The starting design is an antibody Fv modelled against a bacterial glutaredoxin family protein. Its heavy chain covers the target's C-terminal end and a nearby loop and strand, while light CDR3 lies along the target's N-terminus.

Target: MRMQWKLFVTRGCHLCELAEQVIRQAGLAAGAVETVEIGYDPELARRYGVRIPVLRLEPAGVELDWPFGADDVRRLHG

Starting Fv: VH: QITLKESGPTLVKPTQTLTLTCTVSGFSLTRWNVHWIRQPPGKALEWLGVIYLNDNKIYNAAFMSRLTITKDNSKNQVVLTMNNMDPVDTATYYCARVGMDIMGFLYWGQGTLVTVSS VL: DIQMTQSPSSLSASVGDRVTITCKASQDVSFELAWYQQKPGKAPKLLIYDGSTRATGVPDRFSGSGYGTDFTFTISSLQPEDIATYFCQQFDWLPYTFGQGTKLEIK

Predicted starting complex, target first:
Amino acid sequence: MRMQWKLFVTRGCHLCELAEQVIRQAGLAAGAVETVEIGYDPELARRYGVRIPVLRLEPAGVELDWPFGADDVRRLHG
Amino acid sequence: QITLKESGPTLVKPTQTLTLTCTVSGFSLTRWNVHWIRQPPGKALEWLGVIYLNDNKIYNAAFMSRLTITKDNSKNQVVLTMNNMDPVDTATYYCARVGMDIMGFLYWGQGTLVTVSS
Amino acid sequence: DIQMTQSPSSLSASVGDRVTITCKASQDVSFELAWYQQKPGKAPKLLIYDGSTRATGVPDRFSGSGYGTDFTFTISSLQPEDIATYFCQQFDWLPYTFGQGTKLEIK
Repeated sequence: MRMQWKLFVTRGCHLCELAEQVIRQAGLAAGAVETVEIGYDPELARRYGVRIPVLRLEPAGVELDWPFGADDVRRLHG
Repeated sequence: QITLKESGPTLVKPTQTLTLTCTVSGFSLTRWNVHWIRQPPGKALEWLGVIYLNDNKIYNAAFMSRLTITKDNSKNQVVLTMNNMDPVDTATYYCARVGMDIMGFLYWGQGTLVTVSS
Repeated sequence: DIQMTQSPSSLSASVGDRVTITCKASQDVSFELAWYQQKPGKAPKLLIYDGSTRATGVPDRFSGSGYGTDFTFTISSLQPEDIATYFCQQFDWLPYTFGQGTKLEIK
């Protein structure tokens, strides 16, 4: 199973833009993280709606809730 | 100073359960993942599993049916439990951690040799 | 699981020689590849990570290169203290997997 980053967001989310900046500061390339829109999925909206932005590392299923910093992201990846 | 140290029995009989403790110092288990890795004599290293800072666990599928990793954050201890030991499980067992911004195991315990024999 | 195949399995060289060891991953691991040195009775020592980056304190004679599936580890001028087993490890796919190692001896 390949390790894969997912960032759960909604459209118009200002904090999601900040999270993307933090991810770049942590050294992850723009294409290394899959951005997942939650607004069209009732289950994702229920799980993440009040928590966004959320960064998740698969297959471990480890999550970082906002706010998080670049150091938090780097520690998660390993 | 970051250290990890494995402790536990060095001799186990076939079918018995192995329990090893990794005691860490210089970092918090609430902020860092810890891995278990073993090396049979003269053979390649085998990754056994990881316990994440948030207590999530991933095990190597080859060992998953008999492997459990737990931790106590306040005691700085990570515990490996492996059931139904067999002579092929004879190996040096290590706990390890990656470095900051380093995708590599920078910190290793000294290792403990576990011999499985009648 | 990703198999890491090293070549050669053993190697004998003289002090001052250039030594090259290769590691091939059975699937793409990007640059998520580390090299370790291990001496008898000791834990592995990380030398190279991210395919080519030297860990702190590792002498300049140790280098790595590669991306994807094919990686090379080089000792530019072999020293007596470099007698050890060297192995690669991929960090991109779970379970993490290690090469079987290259035993390096001085003739």

Nothing here is measured: both structures and outcomes are computed predictions. Numbering is sequential along each chain, and binder residues are marked heavy or light; all others are the target's. Each mutant is built on the current lead, initially the starting Fv.

## Mutant 1: light Asp92Phe

Carrying light Asp92Phe, the Fv is predicted to bind more weakly than the current lead. This CDR3 aspartate rests against Arg2, forms a salt bridge with it and shares a backbone hydrogen bond with Met3. The mutant has no reliable pose, so the missing charge pair is only a likely explanation. Aspartate stays.

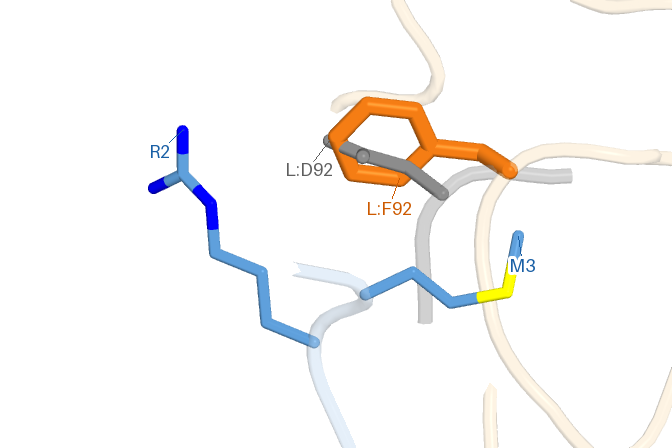
Light Asp92Phe near Arg2 and Met3, with the old side chain gray, the new one orange and target residues blue. Only one of the repeated predictions is pictured each time, with dashes for its possible hydrogen bonds; a bond that most other predictions lack is treated as absent in the text.

## Mutant 2: light Ser30Lys

Taken alone, the light Ser30Lys variant is modelled to bind about as tightly as the current lead. Serine and lysine both merely graze Arg2 from CDR1. The backbone of light Asp28 gains a hydrogen bond to Arg2, to no evident benefit, and the edit is dropped.

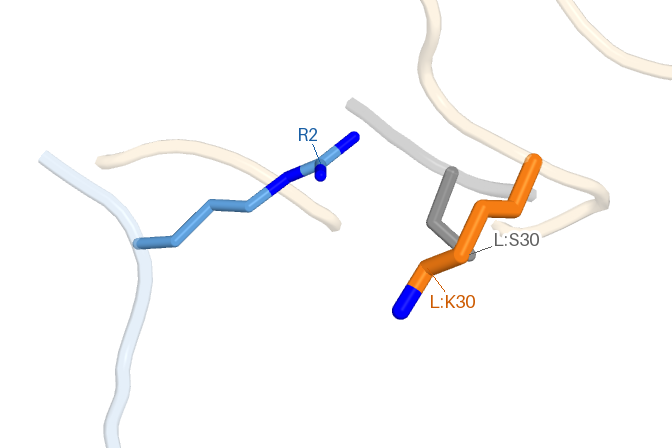
Light Ser30Lys beside target Arg2.

## Mutant 3: light Asp28Tyr

Light Asp28Tyr is expected to leave binding as is. A salt bridge from CDR1 to Arg2 gives way to a glancing contact. That bridge seems dispensable, perhaps because light Asp92 also pairs with Arg2. The lead is unchanged.

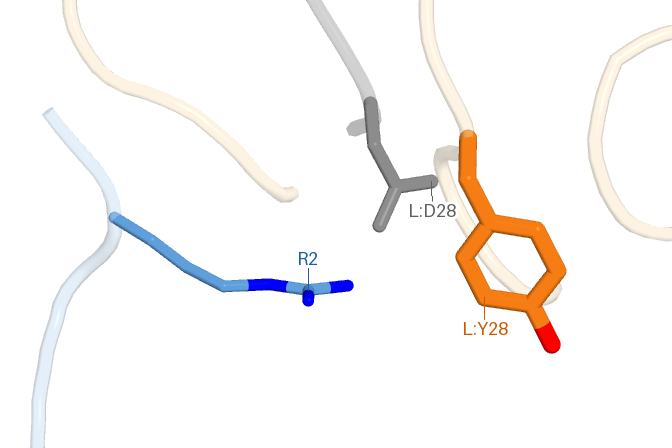
Light Asp28Tyr beside target Arg2.

## Mutant 4: heavy Leu53His

With heavy Leu53His, the Fv likely ranks below the current lead. The CDR2 leucine sits against Leu76, a nonpolar partner that plausibly suits the more polar histidine less well. The mutant cannot be placed with confidence, so its contacts are unknown. Leucine stays.

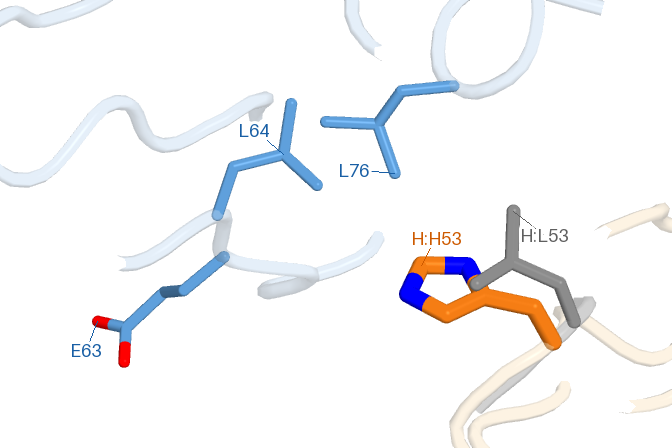
Heavy Leu53His with target Glu63, Leu64 and Leu76.

## Mutant 5: light Glu32Phe

Carrying light Glu32Phe, the Fv is predicted to bind more strongly, and it becomes the current lead. The CDR1 glutamate hardly reaches His77, whereas phenylalanine packs against it, probably helped by its broad, flat ring.

The surroundings shift too. Heavy Met103 now contacts Arg74, light Asp50 forms a salt bridge with that arginine, and the light Phe91 backbone hydrogen-bonds to His77. In exchange, heavy Arg31 and heavy Asp101 stop packing against Arg75 and Arg74 respectively, and heavy Asn33 loses its hydrogen bond to Gly78.

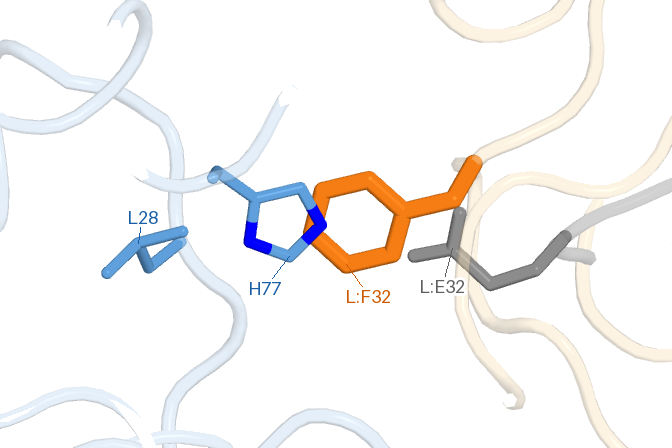
Light Glu32Phe with target Leu28 and His77.

## Mutant 6: heavy Tyr52Leu

The heavy Tyr52Leu variant is modelled to bind far less tightly than the current lead and is discarded. The CDR2 tyrosine lies across Ala60 and Val62. Leucine is hydrophobic but shorter and branched, so it may fail to fill the same space, though there is no trustworthy pose to confirm that.

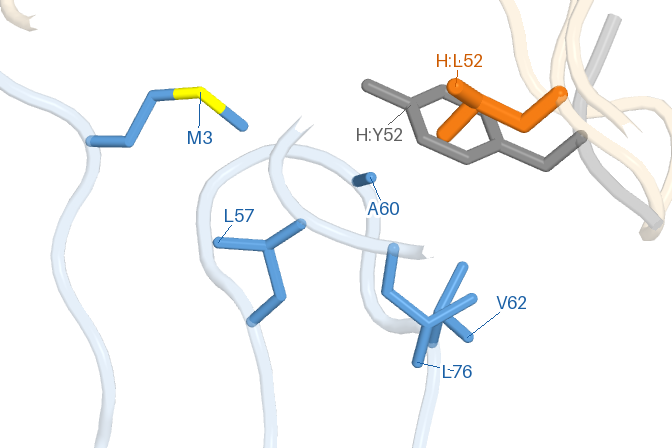
Heavy Tyr52Leu among target Met3, Leu57, Ala60, Val62 and Leu76.

## Mutant 7: heavy Arg31Lys

Heavy Arg31Lys is expected to make little difference to binding. This CDR1 position hydrogen-bonds to Arg75 through its own backbone, which lysine does too, and the charge is conserved. Heavy Asn33 recovers its bond to the Gly78 backbone, but the lead stands.

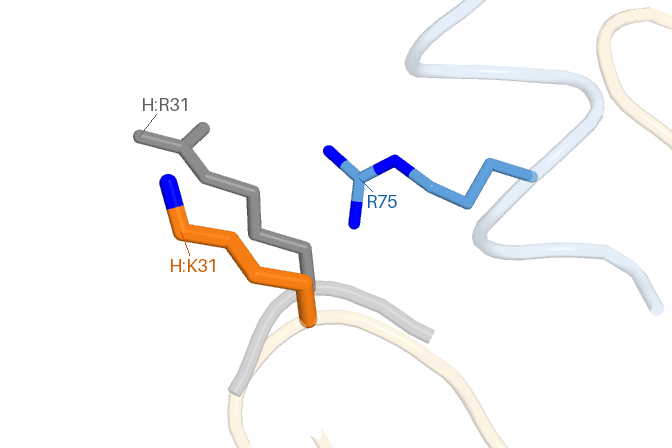
Heavy Arg31Lys beside target Arg75.

## Mutant 8: heavy Asp101Lys

With heavy Asp101Lys, the Fv likely ranks alongside the current lead. The CDR3 aspartate touches Asp71 and holds Arg74 by a salt bridge and a backbone hydrogen bond. Lysine gives up Arg74 and pairs with Asp71 instead, while heavy Asn33 regains its Gly78 bond. Having both charges nearby on the target may be what makes the reversal tolerable. The edit is not kept.

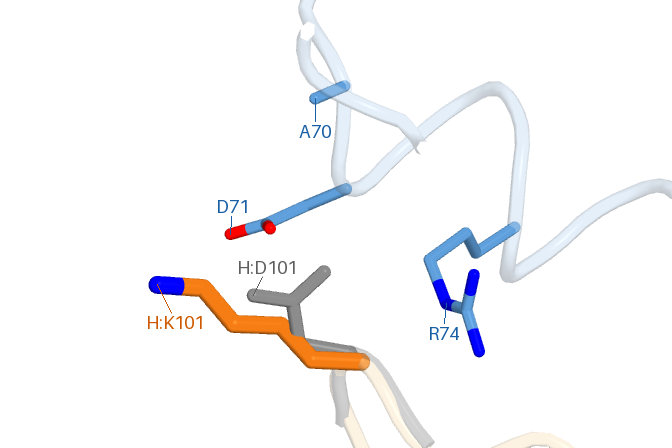
Heavy Asp101Lys with target Ala70, Asp71 and Arg74.

## Mutant 9: light Asp92Phe

Carrying light Asp92Phe, now alongside light Phe32, the Fv is predicted to be a weaker binder than the current lead. The aspartate's Arg2 contacts and Met3 backbone bond disappear, and the ring only brushes Met3 and His77.

Light Asp28 also loses Arg2, light Trp93 loses Met1, and light Phe32 trades His77 for Gly27. New Ala60 contacts from heavy Asn54 and heavy Asn56 apparently cannot compensate, so aspartate stays.

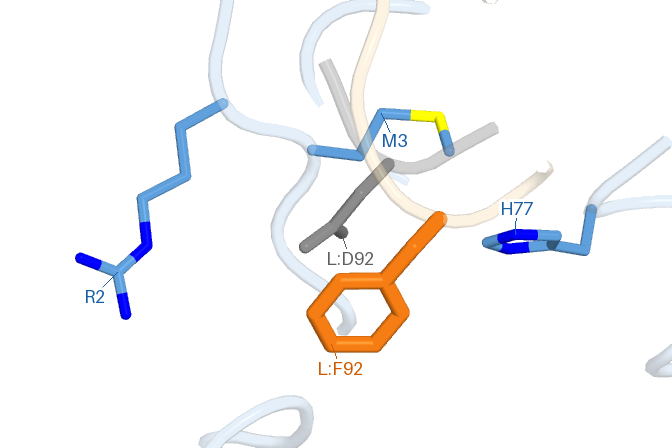
Light Asp92Phe with target Arg2, Met3 and His77.

## Mutant 10: light Trp93Asp

The light Trp93Asp variant is modelled to bind more tightly and takes over as the current lead. Tryptophan leans on Met1 and Arg2 from CDR3. Aspartate keeps the Arg2 packing and adds a salt bridge, plus hydrogen bonds to the Arg2 and Met3 backbone. A small acid seems to match this basic N-terminal stretch better than a bulky ring.

Elsewhere, heavy Leu53 reaches Val62 and heavy Asn54 bonds to the Ala60 and Gly61 backbone. Lost are the light Asp28 salt bridge, light Asp92 packing against Arg2 and light Phe32 packing against His77.

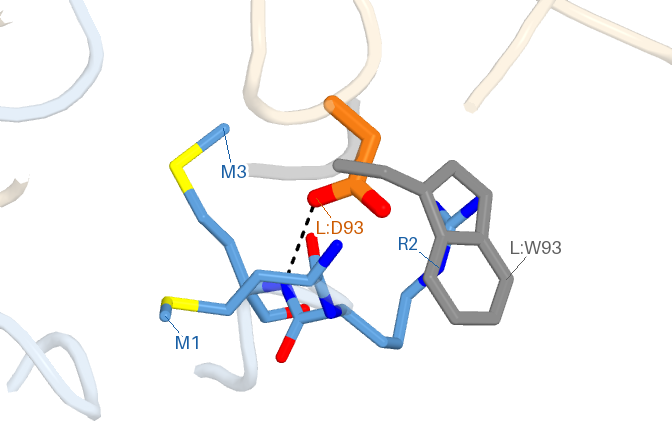
Light Trp93Asp with target Met1, Arg2 and Met3.

## Mutant 11: heavy Tyr52Phe

Heavy Tyr52Phe is expected to weaken binding, so tyrosine stays. The ring still covers Ala60 and Val62, although neighboring heavy Leu53 slips off Val62. The hydroxyl appears to matter, but the contacts do not show why.

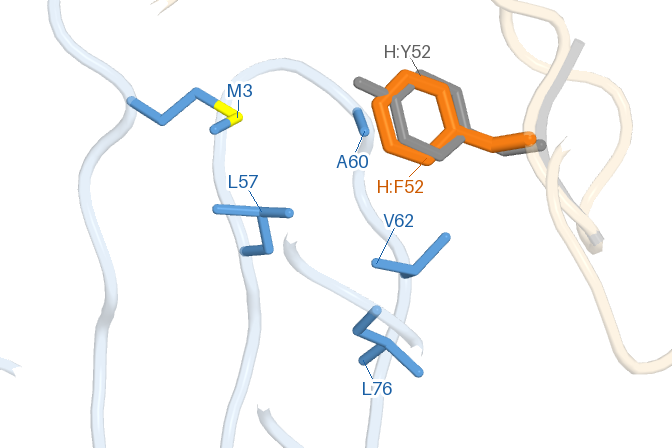
Heavy Tyr52Phe among target Met3, Leu57, Ala60, Val62 and Leu76.

## Mutant 12: heavy Leu53Met

With heavy Leu53Met, the Fv likely ranks level with the current lead, which is retained. Leucine touches Val62 and Leu76, methionine only Leu76. Together with the histidine result, this suggests that nonpolar contact with Leu76 matters more than exact shape.

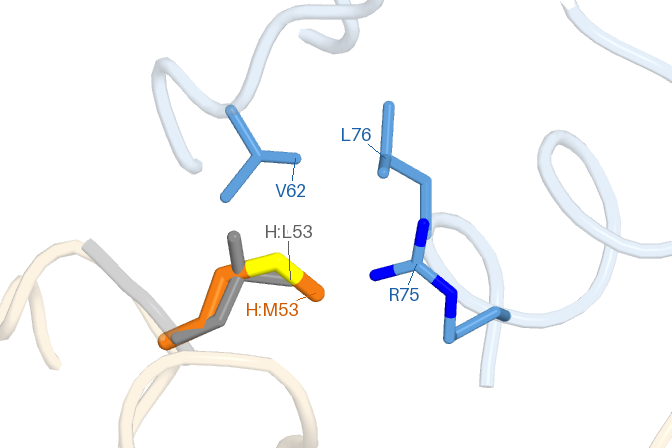
Heavy Leu53Met with target Val62, Arg75 and Leu76.

## Mutant 13: heavy Asp101Tyr

Carrying heavy Asp101Tyr, the Fv is predicted to bind much like the current lead. Tyrosine forfeits the Arg74 salt bridge but keeps the Asp71 contact, spreads over Ala70 and Arg74, and hydrogen-bonds to the Gln25 backbone. Its own backbone bonds to Arg74, while light Asp93 loses its bond to the Arg2 backbone. Gains and losses seem to cancel, and aspartate stays.

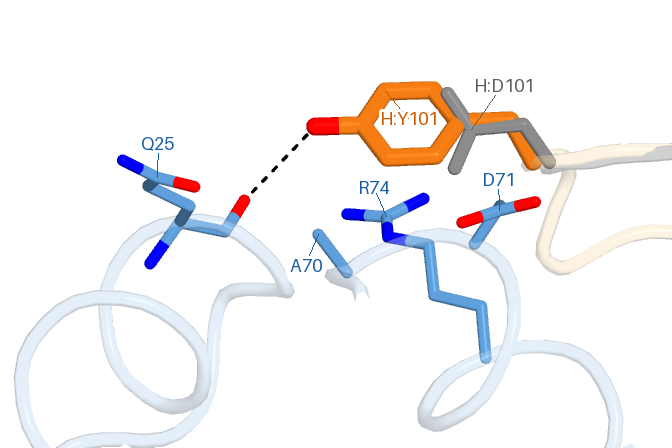
Heavy Asp101Tyr with target Gln25, Ala70, Asp71 and Arg74.

## Mutant 14: heavy Met103Leu

The heavy Met103Leu variant is modelled to bind more tightly and becomes the current lead. Both side chains sit against Arg74 and His77 from CDR3, so the direct partners do not explain the gain. The less flexible leucine may seat its surroundings better: light Phe32 returns to His77, and heavy Asn33 gains a hydrogen bond to the Arg75 backbone.

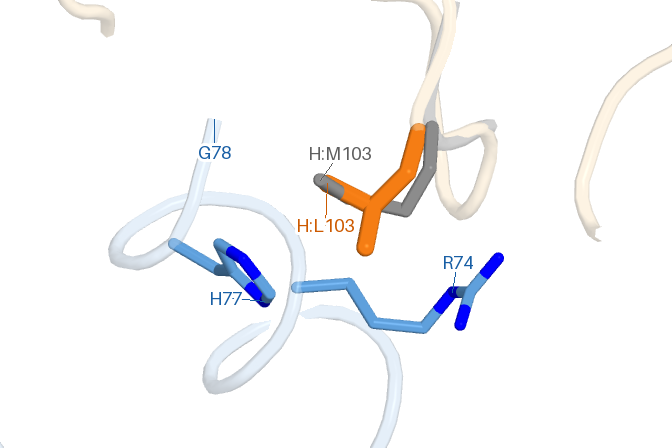
Heavy Met103Leu with target Arg74, His77 and Gly78.

## Mutant 15: light Asp50Tyr

Light Asp50Tyr is expected to weaken binding greatly and is rejected. Tyrosine replaces the CDR2 salt bridge to Arg74 with packing, and hydrogen-bonds to the Ala26 backbone. Arg74 also loses its contact with heavy Leu103 and its bond to the heavy Asp101 backbone. The aspartate probably both balances the arginine's charge and positions it for those partners.

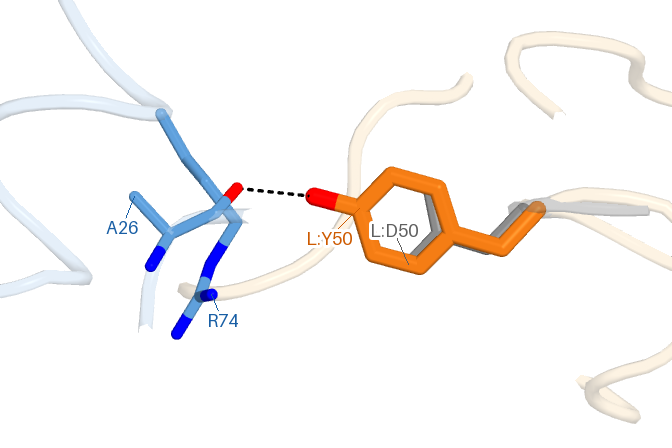
Light Asp50Tyr with target Ala26 and Arg74.

## What this target wants

The best design combines light Glu32Phe/Trp93Asp with heavy Met103Leu and is predicted to bind far better than the start, with a confidently modelled interface.

Final Fv: VH: QITLKESGPTLVKPTQTLTLTCTVSGFSLTRWNVHWIRQPPGKALEWLGVIYLNDNKIYNAAFMSRLTITKDNSKNQVVLTMNNMDPVDTATYYCARVGMDILGFLYWGQGTLVTVSS VL: DIQMTQSPSSLSASVGDRVTITCKASQDVSFFLAWYQQKPGKAPKLLIYDGSTRATGVPDRFSGSGYGTDFTFTISSLQPEDIATYFCQQFDDLPYTFGQGTKLEIK

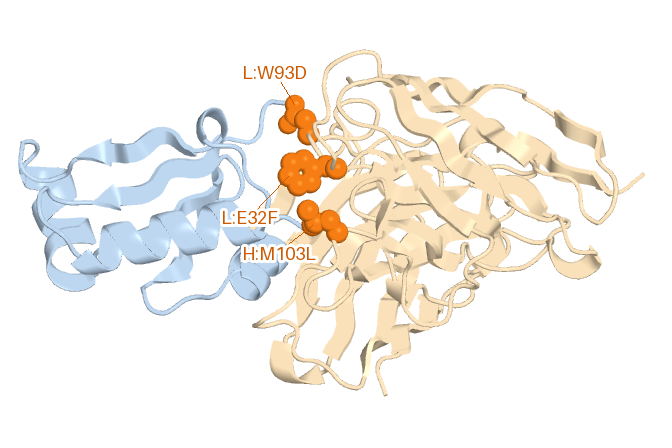
The final complex, with the target pale blue, the binder pale orange and side chains that differ from the start as orange spheres.

The predictions favor acids facing two target arginines: light Asp92 and light Asp93 at Arg2, and light Asp50 at Arg74. Around His77 they favor hydrophobic packing from light Phe32 and heavy Leu103. The nonpolar patch of Ala60, Val62 and Leu76 is best served by tyrosine at heavy 52 and leucine or methionine at heavy 53.

They argue against bulky aromatics in place of light Asp50 or light Asp92, against trimming heavy Tyr52 even by its hydroxyl, and against histidine at heavy 53. Light 28, light 30, heavy 31 and heavy 101 tolerate the edits tried, even where a salt bridge is lost, so a modelled charge pair alone does not show that a position carries the interface.